The target is an MBL-fold metallo-hydrolase from Shewanella, possibly a single domain of the full protein. The binder is a 116-residue nanobody, numbered sequentially along its chain rather than by an antibody scheme.

Target sequence: MNEKATQKKALPVITYDKGLKIHFNNQVLELIHLGPGHTDGDTLVLWQDRKLVHMGDLFFKDRFPFIDLDHGGSVIGYRDNVAAVLELIDQDTLVIPGHGELANKADLLRFKHMLDDCINWMKEGKQRGMTLEQMQATELPQAWREWGWQFIPKERWVKTLYQGLTEE

Starting nanobody: EVQLVESGGGLVQAGGSLGLSCSASGLPFSDYIMGWYRQAPGKQREFVARIANPRLISYADTVKGRFTISRDNAKNTVYLQMNSLKPEDTAVYYCSSLSQGLEEYWGQGTLVTVSS

Predicted structure:
């Protein structure tokens, strides 16, 4: 028996709080819909029996993500969605990012730590009354200073954090 | 055309060892995630092992510590070294390849029989 299977993000997606399971070629694919993060609703593809997850735009390996605030994205929601995926997978799970090289749970955890640190850094700056321009002129926490890239350089990432966080 | 050809299957006594190989052609091998699956008669195909690169290797819990997956990109070949074999390891073993875009190809399989 020889099978050639191609699996793509084109599988049907039903927008609910829960995922959709598809049984295909002796495999179970799970499309999981999460709350606002990258946009107003995020979807990922999980193969639990294969220890495989495709994160789509919920994961930009070793670089700052695009979070689409204009289309319902949420900085806190994005971080929370990444955290939710970390609870669903183990150390042996292959993690496919939307951008960057193939990864594992440790890489995704590092990405979550970046989100946490940058969120806290922005909250502290806003508590000190700093403006967006002042925060953009301030160095990021040391661990994340090289994470800017052509589509999301430091200044754009800082703007996303500033605009996306509720001041308290 | 993508082709995956497994070899190395055969009959082995419980406690023994067997090495499988899978030669790939028709794809940019180093860009693909290579893997092994197995299917026993009357059962669903199950994941055994996967390697994207030496730092990204996964094993099914049932084979950890006994099986080792490796690859040689210069030879377009993925290997599965199976040690401490048990009768439960009896199955047809399939080589797979998976792209980051989720395109997947399968070999025809090689039979491994572990006698008690």
């Amino acid at each position: 028996m020889n099978e050639k299977a191609t699996q793509k993000k084109a599988l049907p997606v039903i927008t609910y709080d829960k995922g959709l399971k598809i049984h295909f070629n002796n495999q179970v694919l799970e499309l999981i819909h999460l709350g606002p993060g990258h946009t107003d609703g995020d979807t990922l593809v999980l193969w639990q029996d294969r220890k495989l997850v495709h994160m789509g735009d919920l994961f930009f390996k070793d670089r700052f993500p695009f979070i689409d605030l204009d289309h319902g994205g949420s900085v806190i929601g994005y971080r929370d969605n990444v955290a939710a995926v970390l609870e669903l997978i183990d150390q042996d799970t292959l993690v496919i990012p939307g951008h960057g090289e193939l990864a594992n749970k440790a890489d995704l955890l590092r990405f979550k730590h970046m989100l946490d640190d940058c969120i806290n850094w922005m909250k502290e700056g806003k508590q000190r009354g700093m403006t967006l321009e002042q925060m953009q002129a301030t160095e990021l926490p040391q661990a994340w200073r090289e994470w800017g890239w052509q589509f999301i350089p430091k200044e754009r990432w800082v703007k996303t954090l500033y605009q996306g966080l509720t001041e308290e | 055309e993508v082709q995956l050809v497994e070899s190395g299957g055969g009959l082995v006594q419980a406690g023994g060892s067997l090495g499988l190989s899978c030669s790939a052609s028709g794809l940019p091998f180093s860009d693909y995630i290579m893997g092994w699956y197995r299917q026993a008669p009357g059962k669903q195909r199950e994941f055994v092992a996967r390697i994207a690169n030496p730092r990204l290797i996964s094993y099914a819990d049932t084979v950890k510590g006994r099986f080792t997956i490796s690859r040689d990109n210069a030879k377009n070949t993925v290997y599965l070294q199976m040690n401490s074999l048990k009768p439960e390891d009896t199955a047809v073993y399939y080589c797979s390849s998976l792209s980051q875009g989720l395109e997947e190809y399968w070999g025809q399989g090689t039979l491994v029989t572990v006698s008690s």

The site combines a hydrophobic patch on the target's strands (Trp47, Leu94, Ile96) and an adjoining loop (Leu102) with charged residues such as Arg50, Lys51 and Asp92. The nanobody meets it with all three CDR loops and part of its framework.

Every structure and binding change here is a computed prediction, not an observation. Each trial makes its swaps in the incumbent, the best design so far.

## Trial 1: positions 56 and 58

Is binding better after L56F+S58N? No, it is predicted to be worse. In CDR2, binder Leu56 rests against target Leu102, Ala103 and Asn104, while Phe keeps only the first two. Binder Ser58 hydrogen-bonds to the target's Asp92 backbone, which Asn only grazes. The salt bridge from binder Asp61 to target Lys51 also goes, suggesting that the larger side chains unsettle the fit.

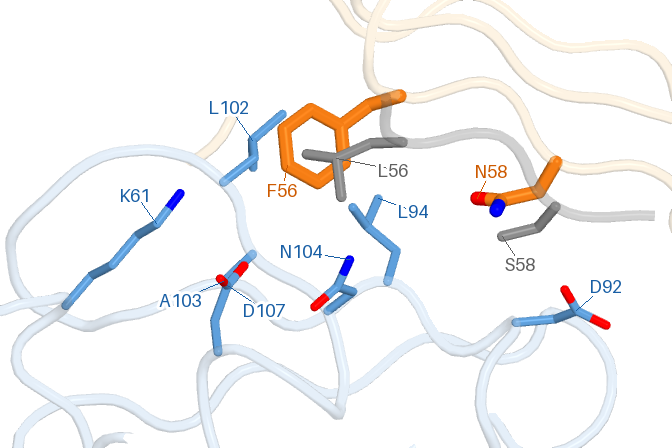
L56F+S58N near target Asp92, Leu94 and Leu102, with old side chains gray, new ones orange and target residues blue. Only one of the repeated predictions is pictured each time, with dashes for its possible hydrogen bonds; some don't hold up in repeat predictions, and the text doesn't count them.

## Trial 2: positions 56 and 58 again

Does L56F+S58K lose affinity for the target? Yes, a large loss is predicted, and the model finds no reliable pose. Only position 58 differs from trial 1, so beside Phe56, Lys fares worse than Asn. It could in principle pair with target Asp92, but may be too long or too near other positive charges.

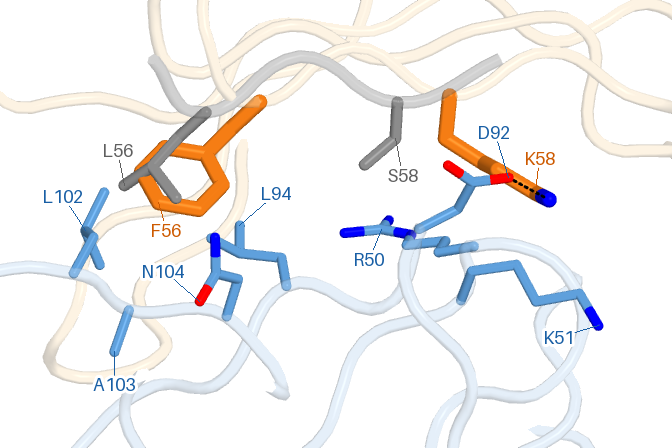
L56F+S58K near target Lys51, Asp92 and Leu102.

## Trial 3: positions 58 and 101

Does S58V+G101S bind more tightly than the incumbent? No, it is predicted to bind far less tightly. Val58 still touches target Asp92 but lacks serine's hydrogen-bonding hydroxyl. Binder position 101 in CDR3 makes no lasting contact either way, though replacing glycine may restrict the loop. The contacts alone hardly explain so large a drop.

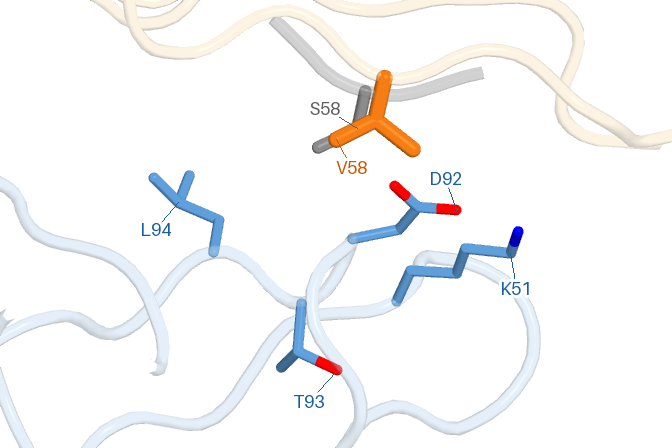
S58V near target Lys51, Asp92 and Leu94.

## Trial 4: positions 104 and 105

Does E104Q+Y105W weaken or strengthen binding? It strengthens predicted binding, and the variant becomes the incumbent. In CDR3, Glu104 forms a salt bridge with target Arg50. Neutral Gln, whose amide can both donate and accept hydrogen bonds, instead bonds to target Gln27 and makes a backbone hydrogen bond with Asn25. Neither Tyr nor Trp at 105 holds a steady contact.

The pose shifts too. Binder Tyr37 trades target Arg50 for Gln27, Ile33 reaches target Ile96, and Phe47 meets target Asp49. The binder's own Arg50 now forms a salt bridge with that Asp49. Giving up the old charge pair may allow a better seating, although the two swaps are not tested separately.

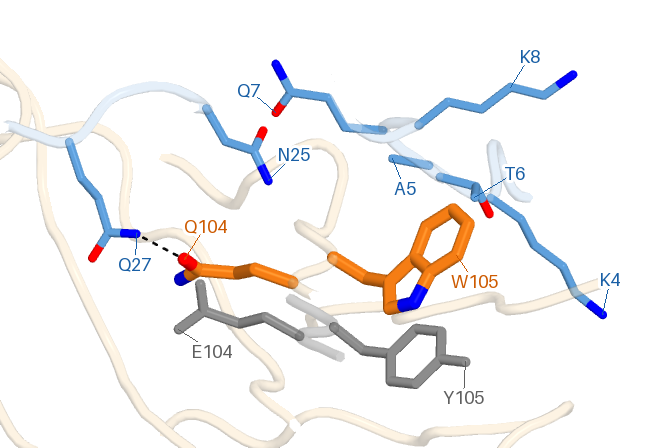
E104Q+Y105W near target Asn25, Gln27 and Lys4 to Lys8.

## Trial 5: positions 52, 56 and 59

Is binding better after A52S+L56K+Y59L? No, the prediction is far worse, with no trustworthy pose. Binder Ala52 and Leu56 both lean on target Leu102, while Tyr59 only brushes target Lys51 and Asp92. A hydroxyl and a charge probably suit that leucine poorly.

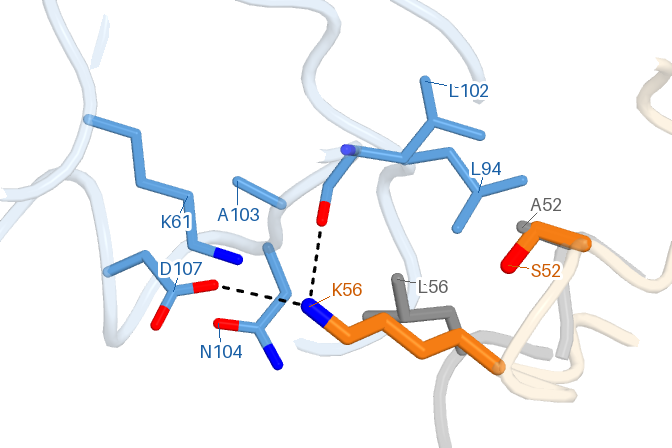
L56K and A52S near target Leu94, Leu102 and Asn104.

## Trial 6: positions 50, 56 and 58

Does R50M+L56F+S58N lose affinity? Yes, predicted affinity falls sharply, and the docking is uncertain. Binder Arg50 pairs with target Asp49 and lies against Leu52. Met could keep the nonpolar contact but not the salt bridge. The other two swaps already fare worse in trial 1, so Met cannot take all the blame.

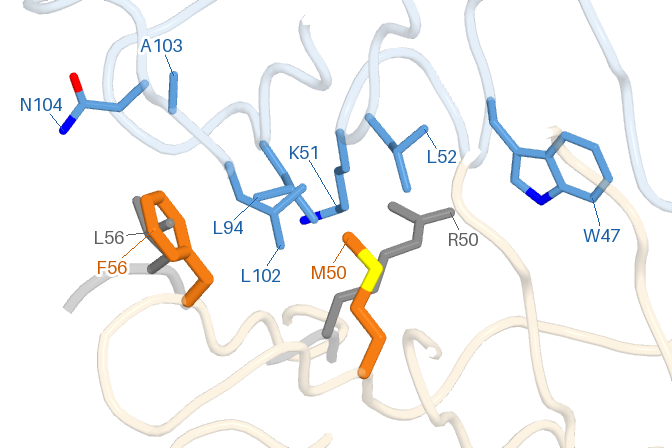
L56F and R50M near target Trp47, Leu52 and Leu102.

## Trial 7: positions 50, 52 and 102

Does R50F+A52V+L102M bind more tightly than the incumbent? No, far less tightly by prediction, and no dependable pose emerges. Val52 and Met102 preserve the nonpolar character of binder residues that touch target Leu102 and the Trp47 and His54 pair, respectively. Phe50 removes the charge facing target Asp49, making it a plausible but unproven culprit.

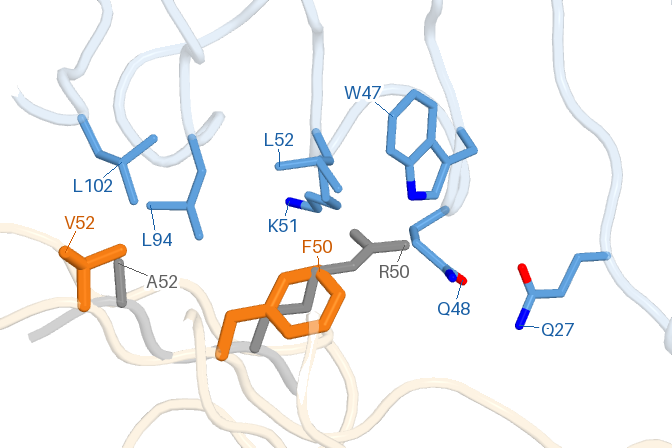
R50F and A52V near target Trp47, Leu52 and Leu102.

## Trial 8: positions 52, 56 and 59

Does A52I+L56P+Y59S weaken or strengthen binding? It greatly weakens predicted binding, leaving the placement unresolved. Ile52 remains hydrophobic beside target Leu102, and Ser59 replaces a marginal contact. Pro56 gives up leucine's reach across target Leu102 to Asn104 and constrains the backbone, so it may distort CDR2.

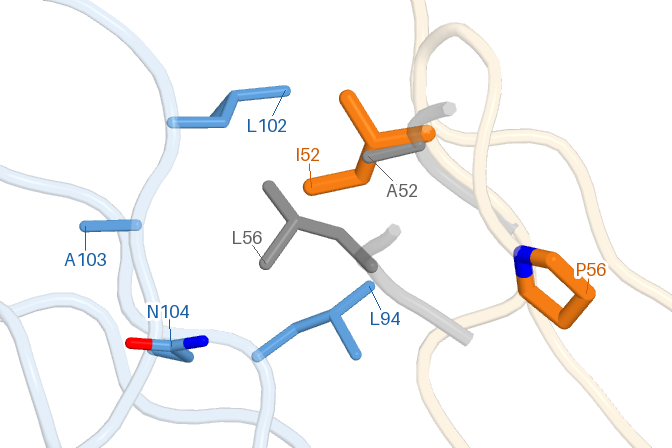
L56P and A52I, laid onto the incumbent's pose, near target Leu94 and Leu102.

## Trial 9: positions 52, 59 and 100

Is binding better after A52W+Y59W+Q100F? Yes, it is predicted to be better, and all three swaps join the incumbent. Trp52 touches target Leu102, as Ala does. In CDR3, Phe100 keeps glutamine's contacts with target Ile96 and Leu102 and the backbone hydrogen bond with His54. Trp59 only skims target Lys51.

Binder Leu56 and Ser58 move onto target Leu94, the former leaving Ala103 and the latter Lys51 and Asp92. The aromatic rings at 52 and 100 probably cover the hydrophobic patch more fully, but no single swap can be credited.

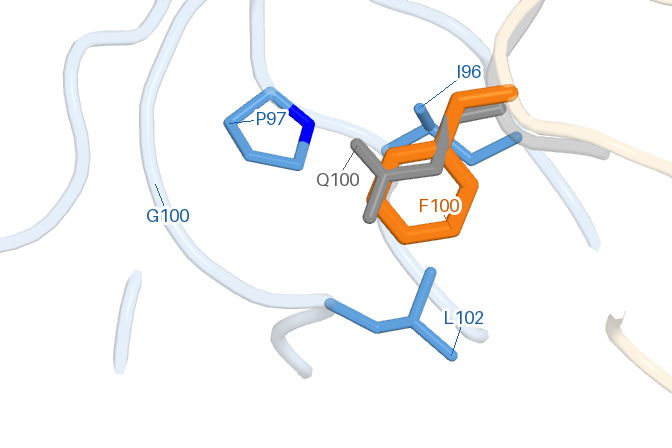
Q100F near target Ile96, Pro97, Gly100 and Leu102.

## Trial 10: positions 57, 98 and 102

Does I57F+L98I+L102R lose affinity? Yes, the computed loss is large, with no convincing pose. Binder Ile57 is peripheral, but CDR3 residues Leu98 and Leu102 both press against target Trp47, and the latter also meets His54. Arg brings charge to this aromatic surface, and Ile changes the branching. Either could spoil the fit.

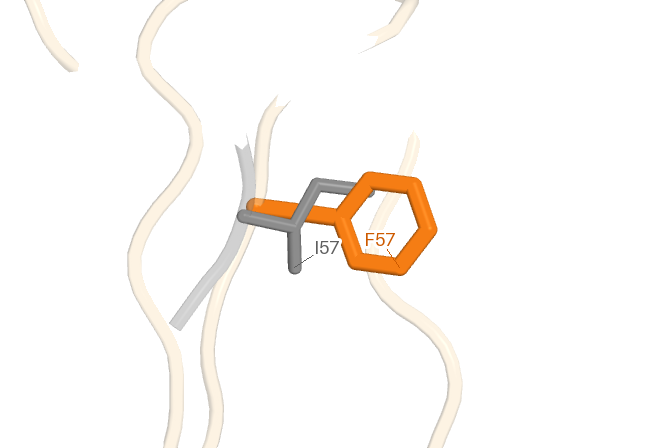
I57F laid onto the incumbent's pose, with no target residue close enough to draw.

## Trial 11: positions 56, 59 and 98

Does L56E+W59M+L98R bind more tightly than the incumbent? No, predicted binding is far looser, and the pose is in doubt. Binder Leu56 sits against target Leu94, Leu102 and Asn104, and Leu98 against target Trp47. Putting charges at both hydrophobic contacts probably costs more than changing the barely engaged Trp59.

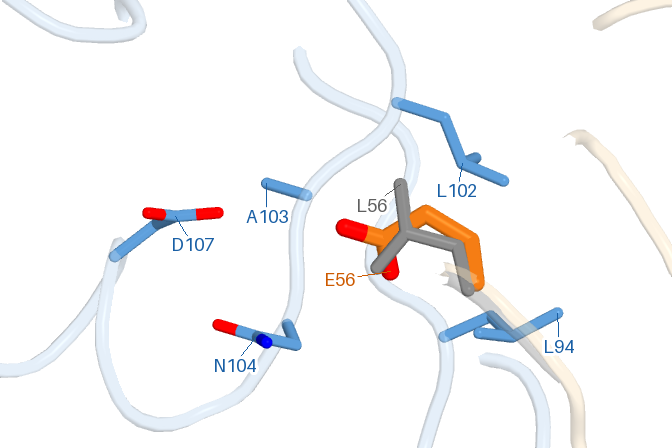
L56E, laid onto the incumbent's pose, near target Leu94, Leu102 and Asp107.

## Trial 12: positions 57, 102 and 103

Does I57K+L102H+E103Y weaken or strengthen binding? It weakens predicted binding severely, and no reliable complex is found. Binder Ile57 hardly reaches the target, and Glu103 has no steady partner. Suspicion falls on His102, a polar ring replacing the leucine that fits against target Trp47 and His54.

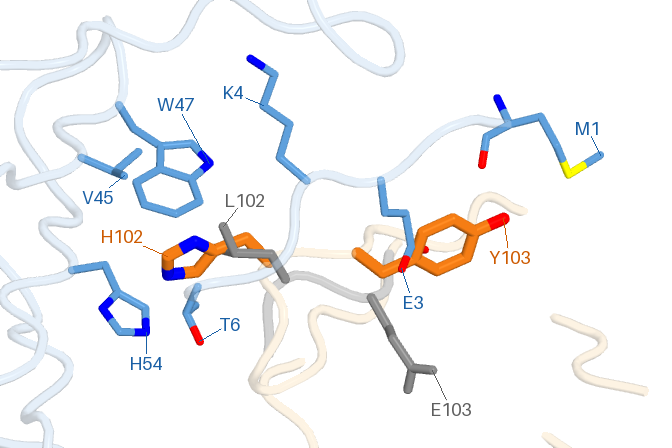
L102H+E103Y, laid onto the incumbent's pose, near target Val45, Trp47 and His54.

## Trial 13: positions 56 and 58

Is binding better after L56D+S58R? No, it is modelled as far worse, without a credible pose. Binder Leu56 and Ser58 both touch target Leu94. Charged groups there would likely have to shed water with little to gain from a leucine.

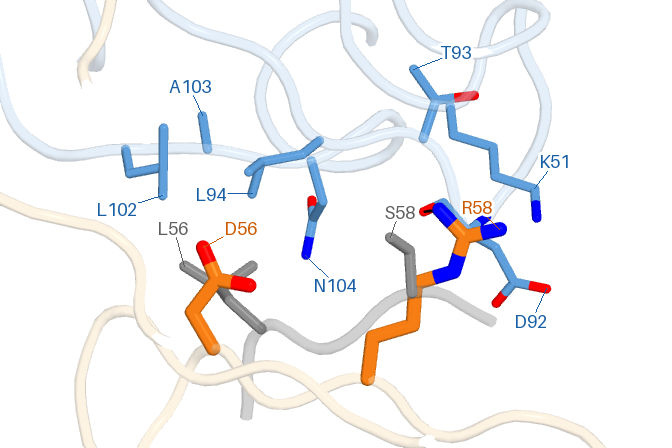
L56D+S58R near target Asp92, Leu94 and Leu102.

## Trial 14: positions 31 and 104

Does D31L+Q104E lose affinity? Yes, a steep loss is predicted, and the placement becomes uncertain. Binder Asp31 in CDR1 has no steady contact, whereas Gln104 bonds with target Asn25 and Gln27. Restoring Glu removes the amide donor and returns a charge. This fits a role for Gln104 in trial 4, though D31L may contribute.

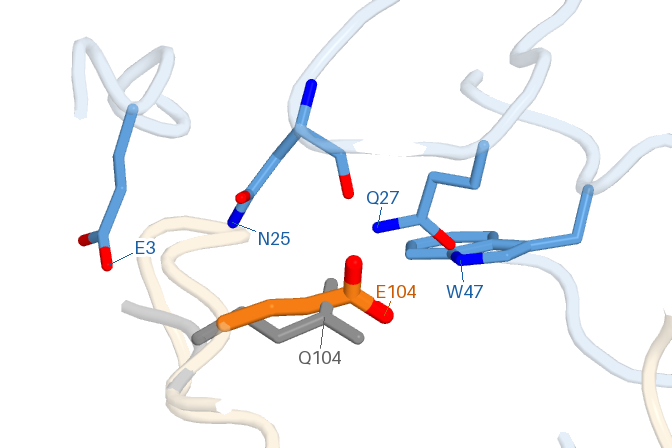
Q104E, laid onto the incumbent's pose, near target Asn25, Gln27 and Trp47.

## Trial 15: positions 101 and 102

Does G101M+L102D bind more tightly than the incumbent? No, it is expected to bind far less tightly, with no secure pose. A short, charged Asp is probably a poor substitute for binder Leu102 against target Trp47 and His54. Gly101 has no regular target partner, but its flexibility may matter.

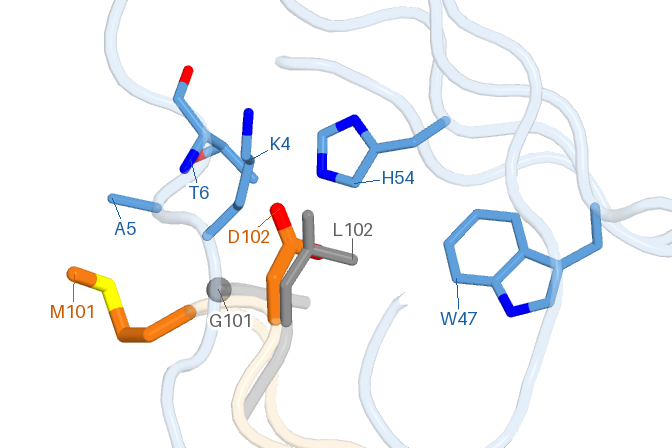
L102D+G101M, laid onto the incumbent's pose, near target Trp47 and His54.

## Trial 16: positions 50, 98 and 102

Does R50G+L98I+L102R weaken or strengthen binding? It weakens predicted binding greatly, and the model cannot place the nanobody with confidence. Gly50 has no side chain to pair with target Asp49 or touch Leu52, while the other swaps again alter both leucines facing target Trp47. Their separate costs are unknown.

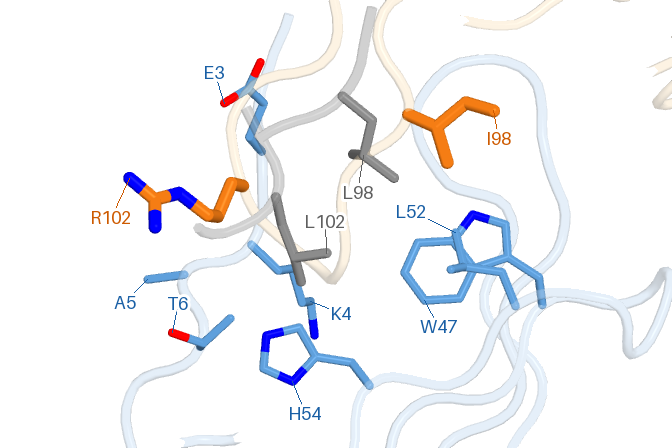
L102R+L98I, laid onto the incumbent's pose, near target Trp47, Leu52 and His54.

## What the target wants

The best design comes from trial 9 and carries A52W+Y59W+Q100F+E104Q+Y105W. It is predicted to bind far better than the start, with a confidently modelled interface.

Final nanobody: EVQLVESGGGLVQAGGSLGLSCSASGLPFSDYIMGWYRQAPGKQREFVARIWNPRLISWADTVKGRFTISRDNAKNTVYLQMNSLKPEDTAVYYCSSLSFGLEQWWGQGTLVTVSS

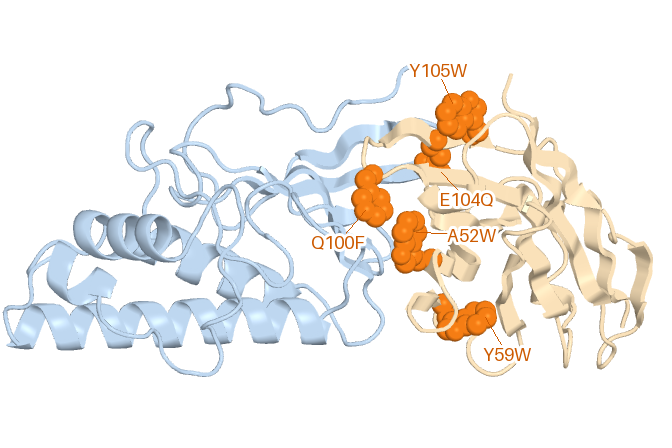
The final complex, with the target pale blue, the binder pale orange and side chains that differ from the start as orange spheres.

The predictions favor hydrophobic cover over target Leu94, Ile96 and Leu102, supplied by binder Ile33, Trp52, Leu56 and Phe100, with small Ser58 alongside. They also favor keeping binder Leu98 and Leu102 against target Trp47.

Around this core, the favored design has matched polar partners. Binder Arg50 pairs with target Asp49, binder Asp61 with target Lys51, and binder Lys64 with target Asp92. Neutral Gln104 hydrogen-bonds with target Asn25 and Gln27, and framework Trp106 also bonds to Asn25. Trp59 and Trp105 are carried along with little or no direct contact.

The predictions argue against charges at binder positions 56, 98 and 102, larger residues at 58, losing Arg50 or Gly101, and returning Glu to 104. Aromatic bulk is no general remedy, since every variant with Phe56 fares worse. Because every trial combines swaps, these preferences are inferences about individual positions.